Interviewer: A phenylalanine on a loop of this bacterial fluoroacetyl-CoA thioesterase sits where both chains of an antibody Fv meet it.

The target: MEFNVREGMTAAMEIYVTENDTAIKLGSGNLRVLATPAMIALMENTSKSSVDLHLPFGYTTVGIDLNIKHIKASTVGMKIRCEAHLIKVEDKKLFFKVQAWDETGKIGEGNHTRYIVNSEEFMKKIQL

The starting antibody: VH: QVQLQESGPGLVKPSQTLSLTCSFSGFSLSTSDQIFGWIRQPSGKGLEWLAYIMPRRFPLYNPSLKSRLTISKDTSKNQVSLKITSVTAADTAVYFCARLQKAEILYWGQGTLVTVSS VL: DIQMTQSTSSLSASVGDRVTITCRASQRINNALAWYQQKPGKAVKLLIYYADKLLSGVPSRFSGSGSGTDYTLTISSLQQEDFATYFCQQTDDLVRTFGQGTKLEIK

How should we read this site?

Designer: That is the target's Phe57, on a loop that also carries Asp52 and Leu53. Antibody residues take H: or L: for heavy or light, target residues take no prefix, and numbering runs sequentially along each chain. Every structure and effect on binding here is computed, not measured.

Interviewer: H:Asp33 forms a salt bridge with Lys48. True or false: H:D33N is predicted to bind less tightly than the start.

Designer: False; predicted binding is roughly equal. Asparagine makes no lasting contact, so the bridge appears dispensable. The start remains the running best.

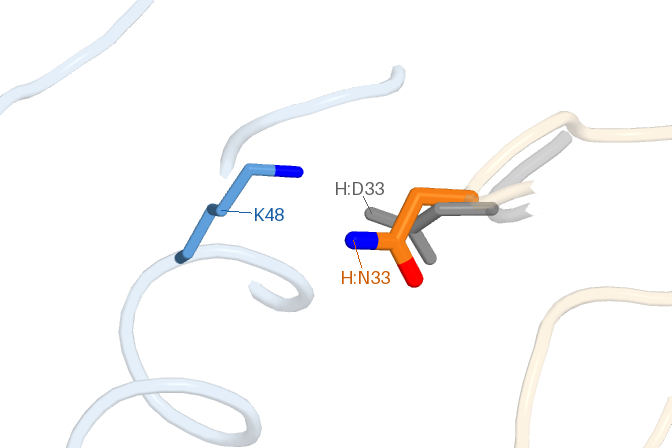
H:D33N beside Lys48, with the old side chain gray, the new one orange and the target blue. These views use one predicted model apiece and draw its polar contacts as dashes; the discussion ignores those that don't recur across predictions.

Interviewer: H:Arg57 hydrogen-bonds to the backbones of Thr10 and Ser49 and lies against Ala11, Met13 and Ser49. What is the predicted effect of H:R57L?

Designer: None. Leucine still touches Met13 and Ser49, which suggests arginine's hydrogen bonds bring little net benefit.

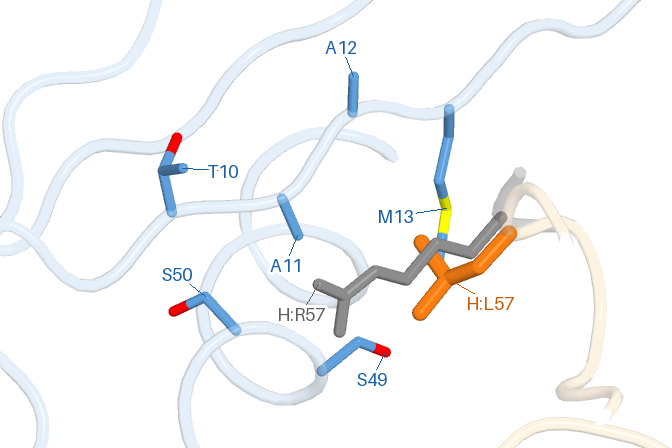
H:R57L with Thr10, Ala11, Met13 and Ser49.

Interviewer: H:Lys102, in CDR-H3, forms a salt bridge with Asp52 and a hydrogen bond with Thr60, but sits near the like-charged Lys48. Does H:K102G make the association less stable?

Designer: Yes, it is predicted to be less stable, and the antibody cannot be placed reliably. Losing those bonds probably outweighs any relief from repulsion.

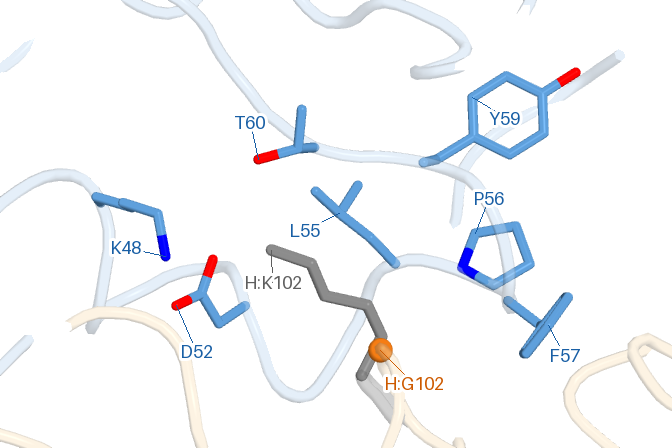
H:K102G with Lys48, Asp52 and Thr60.

Interviewer: H:Arg56, in CDR-H2, rests on Ile15. True or false: H:R56Y loosens predicted binding.

Designer: False; it is about level. Tyrosine contacts Met13 and Ile15 and bonds backbone to backbone with Glu14, while L:Tyr50 loses its packing against Glu2. These changes may offset each other.

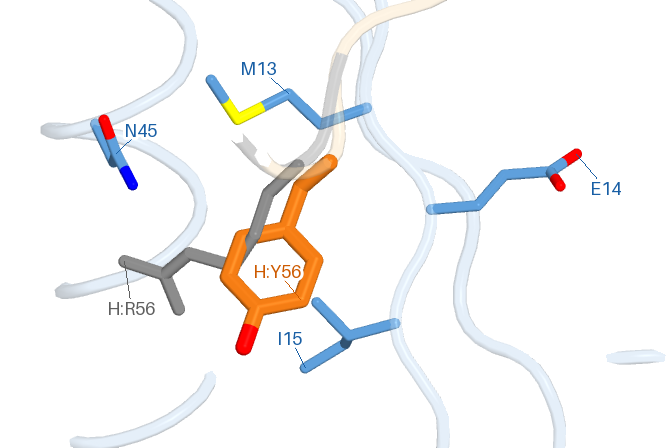
H:R56Y with Met13, Glu14 and Ile15.

Interviewer: H:K102L puts leucine in place of the lysine bonded to Asp52 and Thr60. A verdict on the predicted consequence?

Designer: Decline, and a large one. No dependable arrangement emerges. Leucine offers bulk without charge or side-chain hydrogen bonding, presumably a poor match for these polar partners.

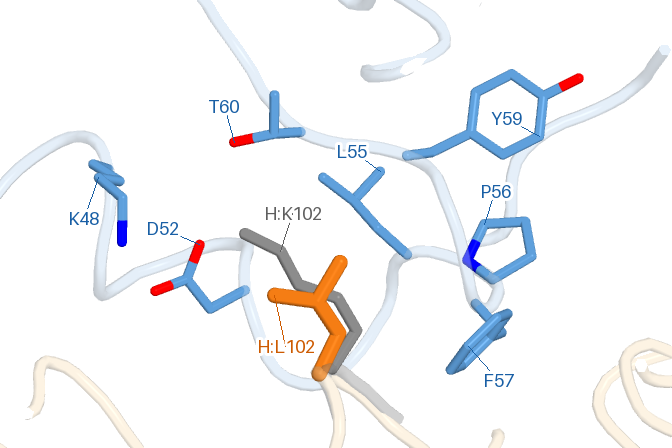
H:K102L with Lys48, Asp52 and Thr60.

Interviewer: Does H:R56I, replacing the arginine against Ile15, destabilize the complex?

Designer: Yes, predicted stability falls sharply, leaving the placement uncertain. Since tyrosine is tolerated, lost charge is an unlikely cause. Isoleucine's branching next to the backbone may disturb the loop.

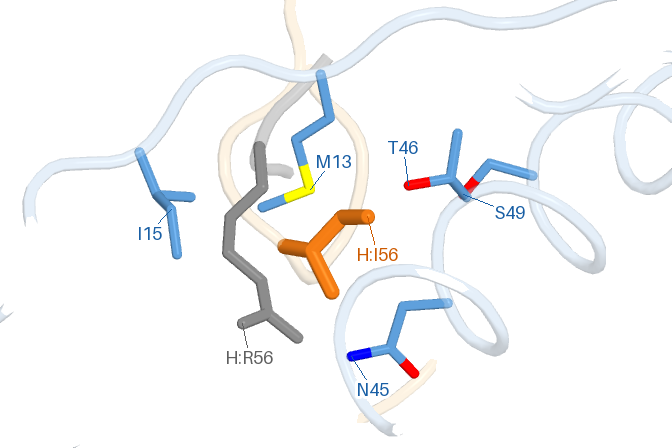
H:R56I with Met13, Ile15 and Asn45.

Interviewer: H:R57N shortens the residue that reaches Thr10, Ala11, Met13 and Ser49. True or false: this design is expected to bind less tightly than the running best.

Designer: False; expected binding is much the same. Asparagine holds no steady contact and H:Phe58 slips off Glu14, again suggesting that arginine contributes little overall.

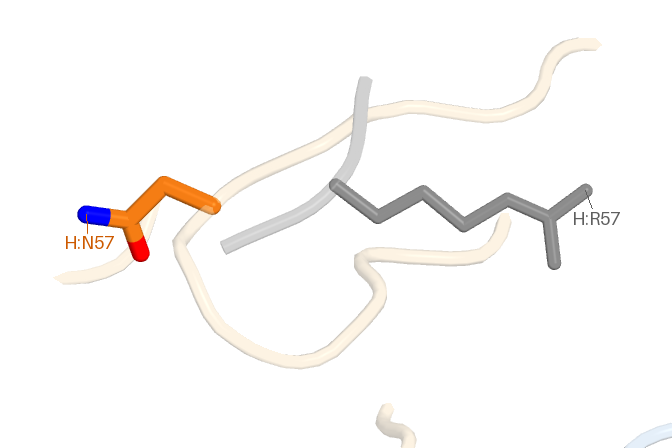
H:R57N, with the old binder laid onto the new pose and no target residue near enough to draw.

Interviewer: H:Gln101 lies against Phe57. What is your word for the predicted effect of H:Q101L?

Designer: Decline. Leucine might seem a natural neighbor for an aromatic ring, but the modelled complex is too uncertain to explain the loss. Perhaps glutamine's amide helps organize CDR-H3.

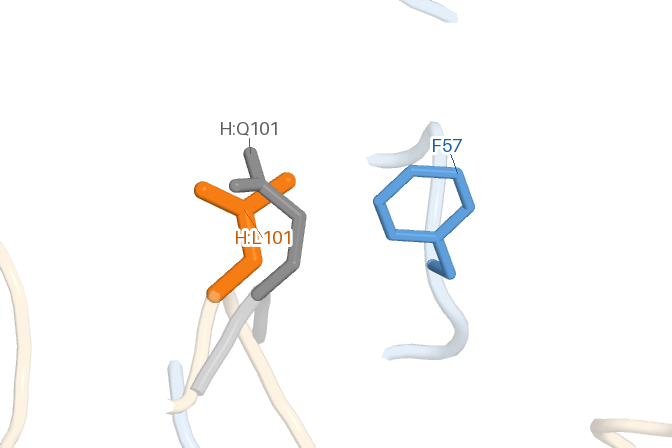
H:Q101L beside Phe57.

Interviewer: H:R57V puts valine where arginine spans the Ala11 strand and the Ser49 helix. Is the association less stable?

Designer: No, it is predicted to be more stable, and this becomes the running best. Valine nestles among Ala11, Ala12, Met13, Thr46 and Ser49. H:Phe58 gains a backbone hydrogen bond with Ala12 and contact with Met13, and H:Arg56 reaches Asn45. A compact nonpolar side chain probably seats the loop more closely than longer leucine or polar asparagine can.

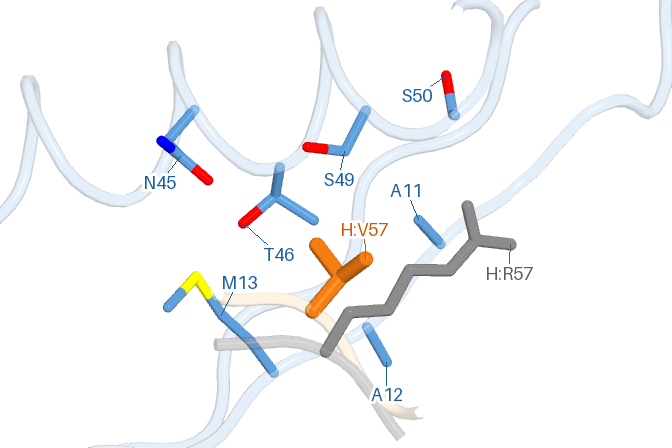
H:R57V with Ala11, Ala12, Met13, Thr46 and Ser49.

Interviewer: H:Ala103 bonds backbone to backbone with the target's Leu55. True or false: adding H:A103T weakens predicted binding.

Designer: True, by a wide margin, and no trustworthy pose remains. That close backbone approach may leave no room for a branched side chain.

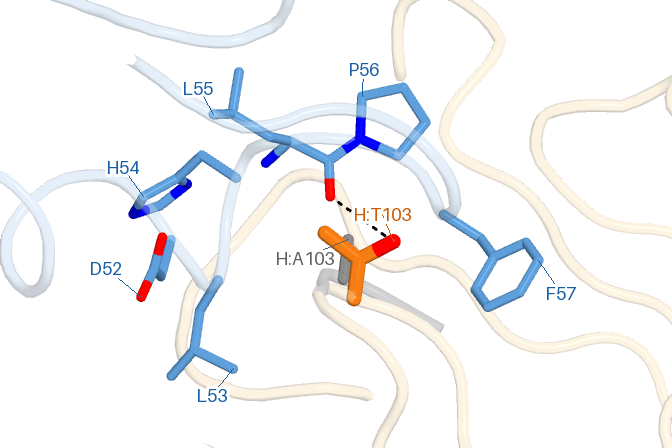
H:A103T with the target loop from Asp52 to Phe57.

Interviewer: The framework residue L:Tyr49 touches Phe57. What is predicted for L:Y49V?

Designer: Decline. Valine still reaches Phe57, but probably covers the ring less fully than tyrosine does.

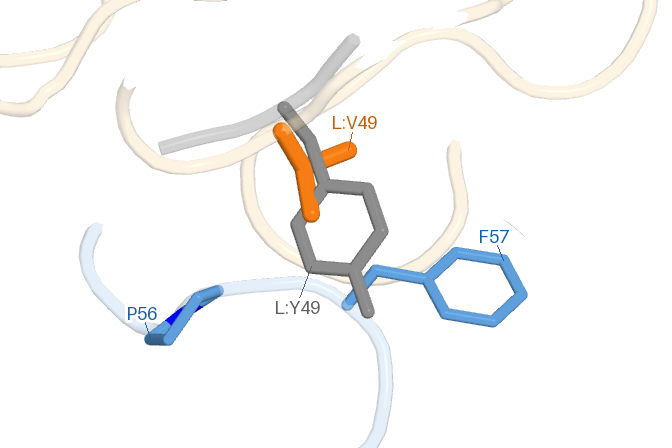
L:Y49V with Pro56 and Phe57.

Interviewer: H:Ile35, in CDR-H1, leans on Leu53. Does H:I35V make the complex less stable?

Designer: Yes, predicted stability drops. Valine still touches Leu53, but H:Tyr52 loses that residue and H:Val57 loses Thr46, although H:Lys102 gains packing against Pro56 and Thr60. Trimming a single carbon may loosen the surrounding fit.

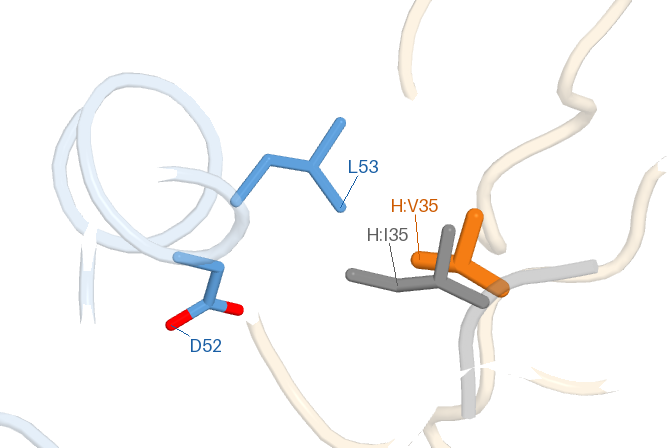
H:I35V with Asp52 and Leu53.

Interviewer: In the running best, L:Asp92 of CDR-L3 hydrogen-bonds to Asn4 and holds Arg6 through a salt bridge and a backbone hydrogen bond. True or false: L:D92Y is predicted to bind less tightly.

Designer: False; predicted binding tightens, and the edit joins H:R57V in the running best. Tyrosine lies against Asn4 and Arg6, and its backbone bonds to both. The broad ring apparently more than repays the lost salt bridge.

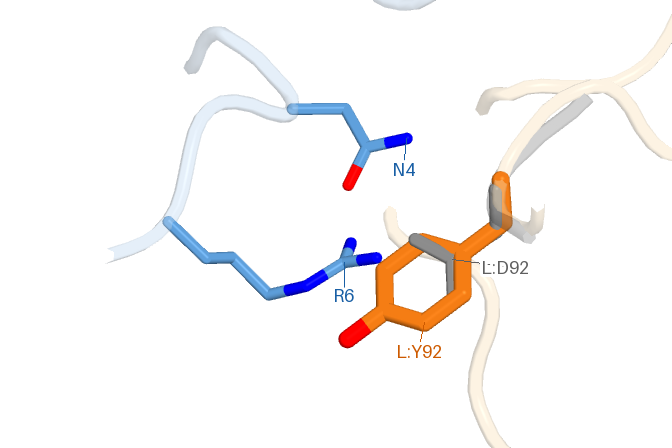
L:D92Y with Asn4 and Arg6.

Interviewer: H:I35S and L:Y92L together replace the isoleucine on Leu53 and that tyrosine on Asn4 and Arg6. A verdict on the prediction?

Designer: Decline. Serine only grazes Leu53, and leucine keeps just the packing against Asn4, while H:Lys102 gains contact with Pro56 and Thr60. Either edit could cost useful surface, and this design cannot separate them.

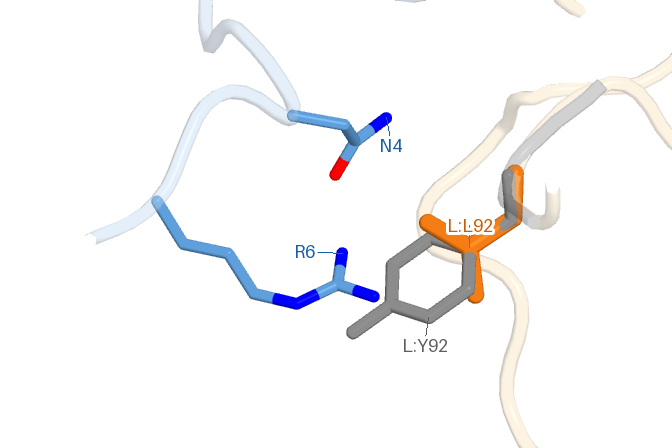
L:Y92L with Asn4 and Arg6.

Interviewer: H:M54F replaces a methionine touching Leu53, and comes with L:V95P, where valine has no steady target contact. Does the pair destabilize the association?

Designer: No, predicted stability rises, and both edits are kept. Phenylalanine stays against Leu53, and proline makes no lasting contact. L:Asp93 gains a salt bridge with Arg6, while L:Leu94 leaves Leu53 and His54. The ring may fit better, or proline may reshape CDR-L3, but neither can be credited alone.

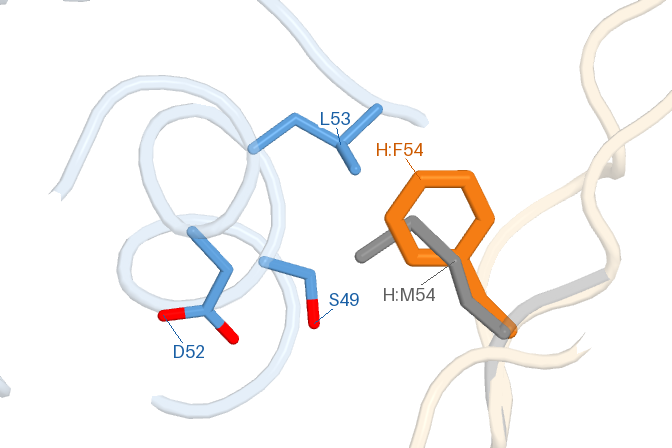
H:M54F with Ser49, Asp52 and Leu53.

Interviewer: Which design is best overall?

Designer: The one carrying H:M54F, H:R57V, L:D92Y and L:V95P, which is predicted to bind far better than the start, with a confidently modelled interface.

Its sequence: VH: QVQLQESGPGLVKPSQTLSLTCSFSGFSLSTSDQIFGWIRQPSGKGLEWLAYIFPRVFPLYNPSLKSRLTISKDTSKNQVSLKITSVTAADTAVYFCARLQKAEILYWGQGTLVTVSS VL: DIQMTQSTSSLSASVGDRVTITCRASQRINNALAWYQQKPGKAVKLLIYYADKLLSGVPSRFSGSGSGTDYTLTISSLQQEDFATYFCQQTYDLPRTFGQGTKLEIK

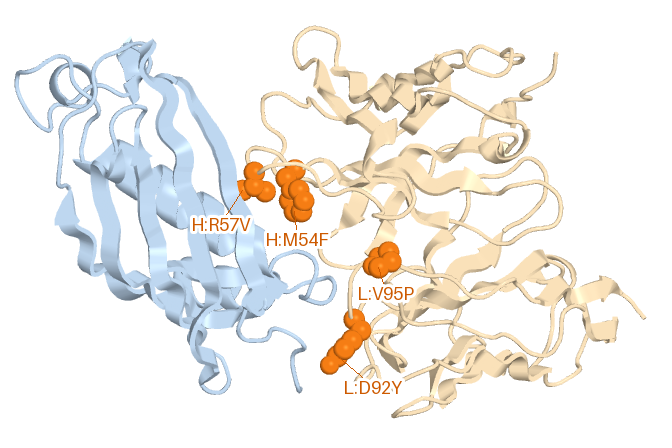
The whole final complex, with the target pale blue, the binder pale orange and side chains that differ from the start as orange spheres.

Interviewer: What does this target want from a binder?

Designer: The predictions favor a close fit around the loop from Asp52 to Phe57. That means lysine at H:102 for Asp52 and Thr60, a small alanine at H:103 for backbone pairing, and H:Gln101 and aromatic L:Tyr49 against Phe57. Leu53 suits substantial hydrophobic neighbors: H:Ile35, H:Tyr52 and H:Phe54, the last supported only together with L:Pro95. On the flanks, they favor compact valine at H:57 between strand and helix, and tyrosine at L:92 against Asn4 and Arg6.

They disfavor glycine or leucine at H:102, leucine at H:101, threonine at H:103, isoleucine at H:56, and smaller side chains at H:35 or L:49. Salt bridges need judging individually: the one to Asp52 appears important, while the one to Lys48 appears expendable.